# A minibinder against the ASCC3 helicase C-terminal domain

The starting design is a 69-residue minibinder that sits with a helix and a strand against the helicase C-terminal domain of bovine activating signal cointegrator 1 complex subunit 3 (ASCC3).

Target: QLNNMDEVCYESVLKQVKAGHQVMVFVHARNATVRTAMSLIERAKNNGQICYFLPTQGPEYGHAEKQVQKSRNRQVRELFPDGFSIHHAGMLRQDRNLVESLFSNGHIKVLVCTATLAWGVNLPAHAVIIKGTQIYAAKRGSFVDLGILDVMQIFGRAGRPQFDKFGEGIIITTHDKLSHYLSLLTQQNPIESQFLESLADNLNAEIALGTVTNVEEAV

Starting design: MLTRRERRRRRELRLARRLFLELLEEYFPDKPVEVEVEDRPDGIVVIFYTWKDKEEEELRRARRRRRRR

Modelled complex:
Amino acid sequence: QLNNMDEVCYESVLKQVKAGHQVMVFVHARNATVRTAMSLIERAKNNGQICYFLPTQGPEYGHAEKQVQKSRNRQVRELFPDGFSIHHAGMLRQDRNLVESLFSNGHIKVLVCTATLAWGVNLPAHAVIIKGTQIYAAKRGSFVDLGILDVMQIFGRAGRPQFDKFGEGIIITTHDKLSHYLSLLTQQNPIESQFLESLADNLNAEIALGTVTNVEEAV
Amino acid sequence: MLTRRERRRRRELRLARRLFLELLEEYFPDKPVEVEVEDRPDGIVVIFYTWKDKEEEELRRARRRRRRR
Repeated sequence: QLNNMDEVCYESVLKQVKAGHQVMVFVHARNATVRTAMSLIERAKNNGQICYFLPTQGPEYGHAEKQVQKSRNRQVRELFPDGFSIHHAGMLRQDRNLVESLFSNGHIKVLVCTATLAWGVNLPAHAVIIKGTQIYAAKRGSFVDLGILDVMQIFGRAGRPQFDKFGEGIIITTHDKLSHYLSLLTQQNPIESQFLESLADNLNAEIALGTVTNVEEAV
Repeated sequence: MLTRRERRRRRELRLARRLFLELLEEYFPDKPVEVEVEDRPDGIVVIFYTWKDKEEEELRRARRRRRRR
């Protein structure tokens, strides 16, 4: 169920925020941004853990808070005090710019967004989380599997170049969805599919190759 | 002792790890990468790491080995 993925998502987000990191959470649709952000906040409050998410107080926070109060986006205003915000293409450009600035300056710990952020804005985070492997395709009127280019574009946002020694990309999914997703990826990359099948069949060959590699000349 | 379903599940997770690792190496050839898969009762978590350089990856692996002890 959706509730199970939300719990795993919360645990992943909390682990990152407790370590002092900022996180982007990628969700499948615009309306899921607010829903996921509110679910994470509710869990944090119910667990007595909201303190890890609250923005650091100070003059910079005071200036940021004043800018947030000018926003006509109710969700931006309501989420900000808990260290959260949202980002998707349905927001006004000025609100997207504001949220991007708040995240870049460290006032927002968790930004819940759609994949369009990864393609349209250079906004890195220490960690990026993909909640589920499907996205809503309005043209088809149904959910489709998240493409490998989208996944890699999102993971390209992991790790801040000037500050982080490493970045983390996280996919949260289910067994059934993972099996299906792997099948699609293998189908989309025929050369890789043939290689993976051959690798499984040639386990014995890998043992022999490891022995030859130990003789160095075989490289 | 693992059931048939559990053995299939473990094979599938190992395959996922290898596939994602290959893809990351293809798309980010200039960075060391690592993939971990967590099998949880409530879902699966695939964790990817991209390191600034090989030295940082080795330091992380050393710290991880120490914690597992």

The binder's first helix lays A16, L19, F20, L23, L24 and Y27 across a largely hydrophobic target surface that includes I148, M152, L178, L182 and L185. Its second strand pairs with the target's backbone from K165 to T173, while its R40 forms a salt bridge with the target's E11.

All structures and binding effects here are predictions from computer-modelled interfaces, and none is a measurement. Each candidate carries mutations in the binder and is compared with the template, the best design so far.

## L15->E and E22->L

With L15->E and E22->L, predicted binding is unchanged. The binder's L15 touches the target's L196 and its E22 touches F195, and neither replacement finds a steady partner. Those contacts seem dispensable in this pose, and the starting design remains the template.

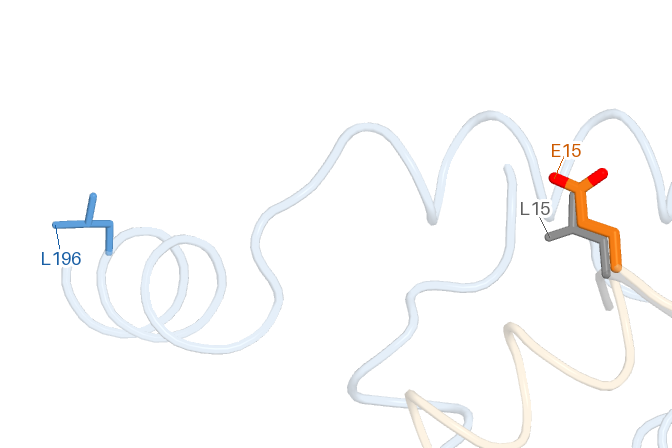
L15->E beside the target's L196, with the old side chain gray, the new one orange and target residues blue. The close-ups each come from a single predicted structure, whose polar contacts are dashed; the description keeps to bonds found in a majority of the models.

## A16->R and E22->I

A16->R with E22->I comes out level in the prediction. Arginine keeps alanine's contact with the target's L182 but exchanges L178 for I207, and residue 22 moves from F195 to L196. The binder shifts, bringing its F20 and L24 onto the target's F155 while losing packing on Y181 and I148. Gains and losses may cancel, and neither mutation is kept.

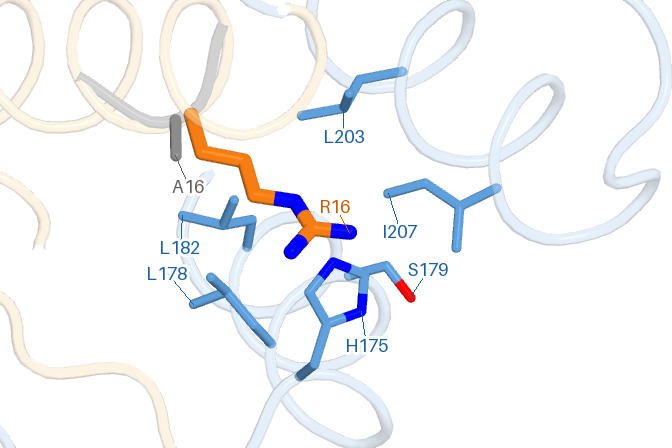
A16->R among target residues including L178, L182 and I207, with the old binder laid onto the new pose.

## E12->N and V46->I

Predicted affinity increases with E12->N and V46->I. Asparagine gives up glutamate's hydrogen bond to the target's S179 and only grazes the surface. Isoleucine preserves the backbone bond to the target's I171 and also reaches L178. Its extra carbon plausibly fills hydrophobic space beside the paired strands, though the mutations are not tested separately. Both enter the template.

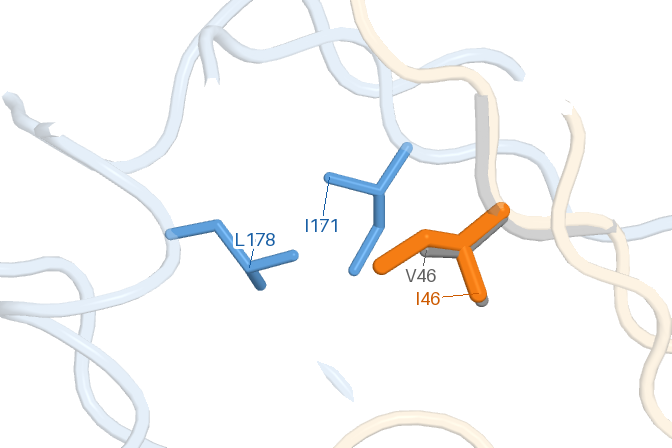
V46->I with the target's I171 and L178.

## E22->P and F48->A

The calculation is indifferent to E22->P with F48->A. Residue 22 has no steady partner before or after, and proline's tendency to disrupt helices brings no evident net cost. Alanine 48 loses the ring's packing on the target's G169 and I171, but still touches F155 and bonds to the G169 backbone. Main-chain pairing may matter more here than the ring. The template stays.

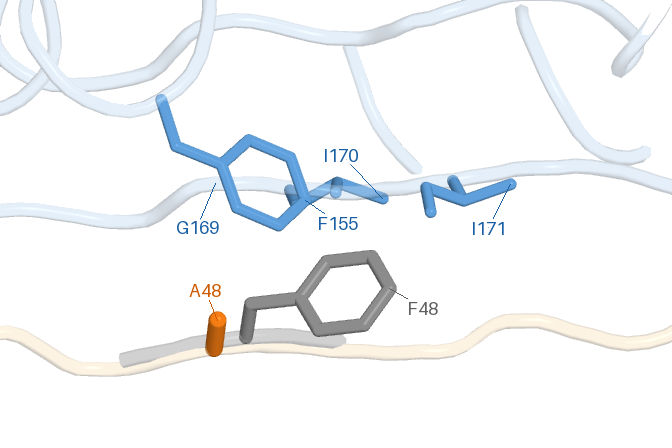
F48->A beside the target's F155, G169, I170 and I171.

## V45->A and I46->K

V45->A and I46->K leave predicted affinity about where it was. The strand slides: A45 takes over the backbone bond to the target's T173 from the binder's I44, and G43 bonds to H175. Lysine 46 leaves the target's I171 and L178 to lie against V8 and hydrogen-bond to S12. The strand evidently has another way to pair, but these mutations are not retained.

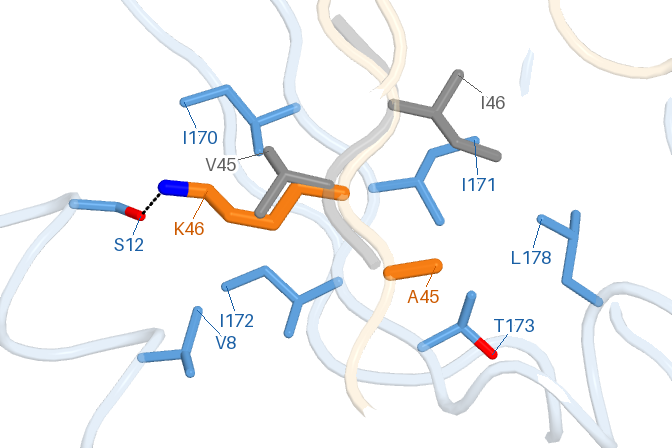
I46->K and V45->A with target residues including V8, S12, I171, T173 and L178.

## Y27->D and E56->A

The candidate with Y27->D and E56->A is expected to be a weaker binder. Aspartate still touches the target's M152, but offers a small charged group where tyrosine offered a broad ring. Alanine 56 largely loses glutamate's contact with the target's K165, along with a complementary charge. Either could be responsible, and both are dropped.

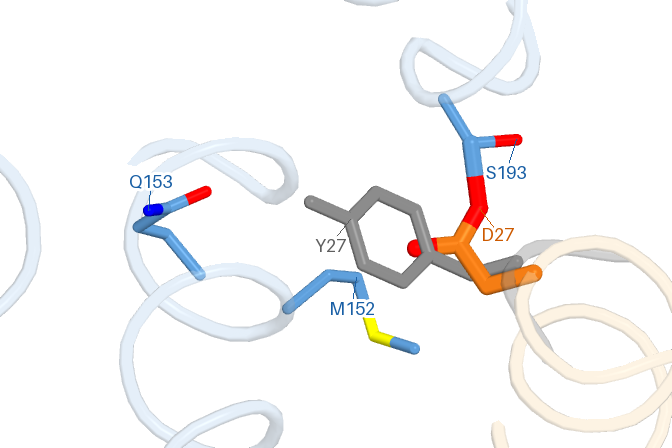
Y27->D near the target's M152, Q153 and S193.

## N12->D and Y27->F

Predicted binding holds steady with N12->D and Y27->F. Aspartate restores a hydrogen bond to the target's S179 and touches L182. Phenylalanine keeps the contact with the target's M152 and adds L149, suggesting that the tyrosine hydroxyl is unnecessary. The added contacts yield no clear advantage, so the template stands.

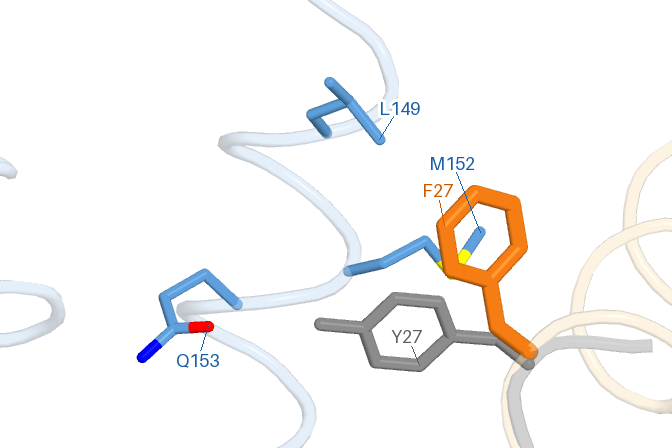
Y27->F with the target's L149, M152 and Q153.

## R9->K and F28->V

R9->K with F28->V is disfavored by the calculation. Lysine hardly reaches the target's H175, against which arginine rests. Valine loses phenylalanine's hold on the target's M152, F155 and G156, and the binder's F20 comes off I171. Losing the ring is the likelier cause, although the pairing leaves that unproven. Neither mutation is kept.

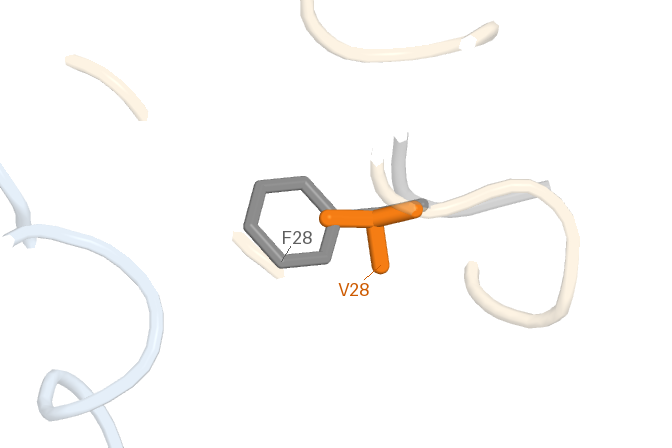
F28->V, with the old binder laid onto the new pose and no target residue close enough to be drawn.

## P41->G and W51->L

P41->G and W51->L come out ahead in the prediction. Residue 41 makes no steady target contact in either form, but glycine could loosen the turn leading into the second strand. Where tryptophan rests on the target's F166, leucine instead makes a backbone bond to G167.

The strand's register, meaning which residues pair across it, moves by one: the binder's V45, I47 and Y49 now bond to the target's T173, I171 and G169. On the helix, L13 gains the target's H175, F20 gains F155 and E22 gains F195, while L24 leaves M152. The predicted benefit may come from this overall reseating, and cannot be assigned to either mutation. This candidate becomes the template.

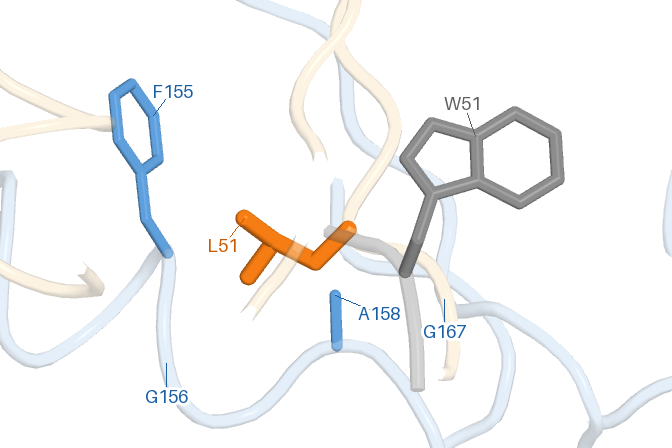
W51->L near the target's F155, G156, A158 and G167, with the old binder laid onto the new pose.

## L15->R and T50->I

Predicted affinity decreases with L15->R and T50->I. In this template L15 nestles against the target's L182 and L199, whereas arginine only brushes L182. Threonine 50 is scarcely engaged, but isoleucine takes up the backbone bond to the target's G167. The binder's I44 pairs with T173 again, signalling the earlier register, and its F20 loses F155 and I171. That rearrangement may be the cost, and both mutations are discarded.

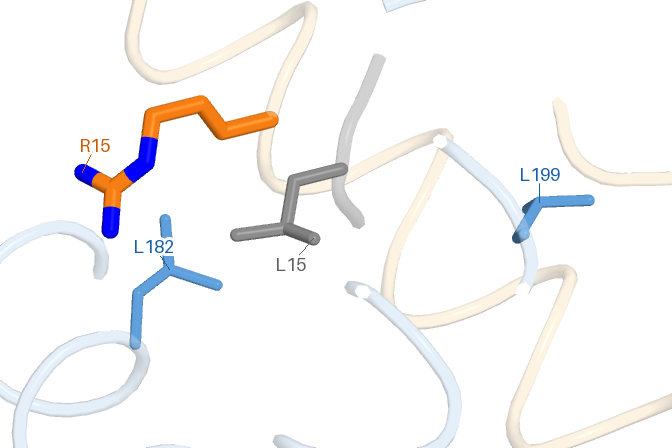
L15->R beside the target's L182 and L199.

## G43->I and K52->A

G43->I with K52->A falls behind in the prediction. Glycine's backbone bond to the target's H175 gives way to isoleucine packing on N4, M5 and V8, while alanine loses lysine's contact with F166. Again the binder's I44 returns to T173 and its F20 leaves F155. A branched side chain may suit this turn less well than glycine, though K52->A could contribute too. The template is retained.

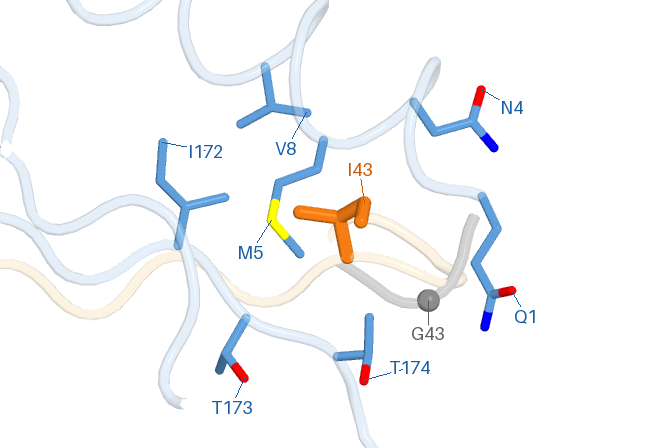
G43->I near target residues including N4, M5 and V8, with the old binder laid onto the new pose.

## V45->I and T50->I

Predicted binding is reduced by V45->I and T50->I. Valine 45 bonds to the target's T173 and touches H175, whereas isoleucine lies against V8. Isoleucine 50 bonds to the target's G167 and contacts F155, from which the binder's F20 withdraws. Both candidates containing T50->I slip back in register, hinting that a hydrophobic residue here prefers facing F155 and pulls the strand along. Neither mutation is adopted.

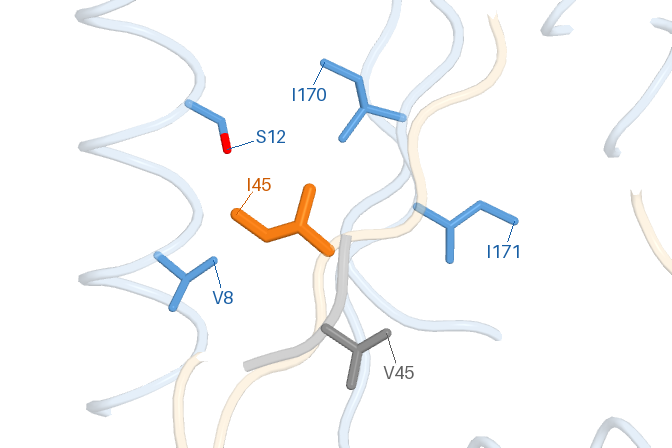
V45->I with the target's V8, S12, I170 and I171.

## L19->V and D42->E

L19->V and D42->E make no clear difference to predicted affinity. Valine exchanges leucine's contacts with the target's L185, E192 and F195 for L182, and the binder's E22 also loses F195. Residue 42 stays peripheral, skimming the target's Q1 instead of N4. The contacts do not explain why the lost packing costs so little. The template stays.

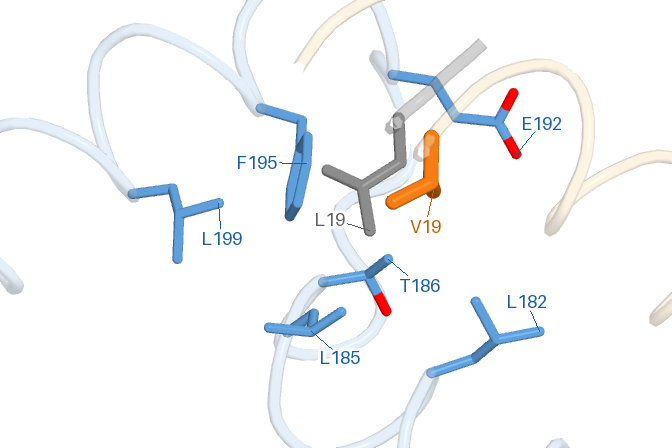
L19->V among target residues including L182, L185, E192 and F195.

## L15->I and R18->M

The calculation rates L15->I with R18->M about even with the template. Isoleucine keeps the target's L182 and swaps L199 for L203. Methionine also settles on L203, giving up arginine's contact with N202 and salt bridge to E206. Hydrophobic packing may compensate for the lost charge pair, but neither mutation carries forward.

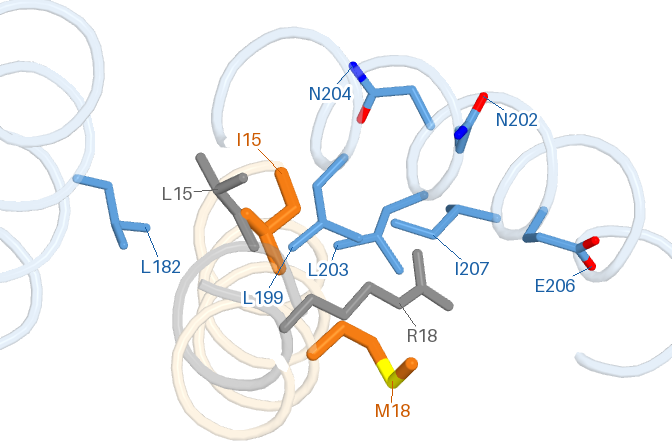
R18->M and L15->I near target residues including L182, L199, N202, L203 and E206.

## R10->K and L51->E

R10->K with L51->E gives a weaker predicted binder. Residue 10 loses only a glancing contact with the target's E217. Glutamate 51 keeps the backbone bond to G167 and adds contact with F166, but the binder's I46, Y49 and K52 lose the target's I170, A158 and F166, respectively. A charge near this largely nonpolar patch may unsettle the strand, though its effect is not isolated. Both mutations are dropped.

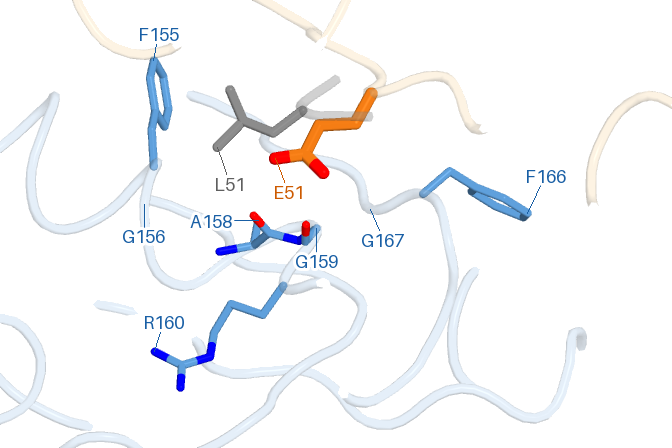
L51->E near target residues including F155, A158, F166 and G167.

## The resulting design

The best design carries E12->N, V46->I, P41->G and W51->L. It comes out far ahead of the start in the prediction, with a confidently modelled interface.

Final design: MLTRRERRRRRNLRLARRLFLELLEEYFPDKPVEVEVEDRGDGIVIIFYTLKDKEEEELRRARRRRRRR

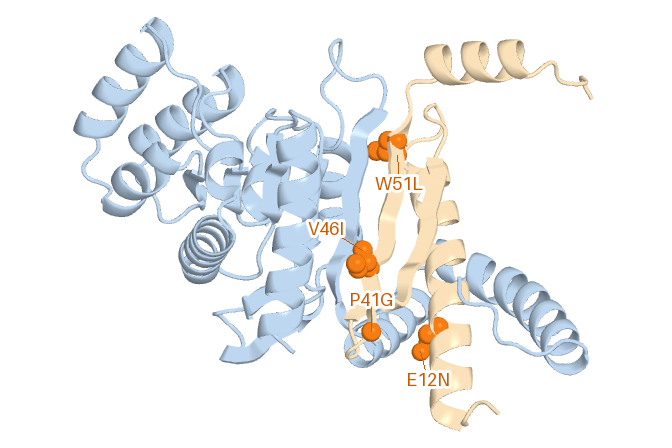
The whole final complex, with the target pale blue, the binder pale orange and side chains that differ from the start as orange spheres.

## What this target wants

The predictions favor a binder strand paired with the target's edge, with G43, V45, I47, Y49, L51 and D53 bonding through their backbones to H175, T173, I171, G169, G167 and K165. In this register, the binder's hydrophobic I44, I46 and F48 cover the target's M5, V8 and I170, while Y49 reaches V128, F155 and A158. The favored turn has glycines at 41 and 43.

Beside the strand, the calculations favor a hydrophobic helix face. The binder's aliphatic L15, A16, L19 and L23 cover the target's L178, L182, L185 and F195, and aromatic rings at 20, 27 and 28 meet L149, M152 and F155. At the rim, the binder's R14 and R18 pair with the target's E206, and R40 with E11. Binder positions 12 and 22 appear tolerant, and the salt bridge from 18 looks replaceable.

The predictions argue against replacing the rings at binder positions 27 and 28 with small side chains, putting isoleucine at 43 or 50, or placing glutamate at 51. Each warning rests on paired mutations, so the individual causes remain inferences.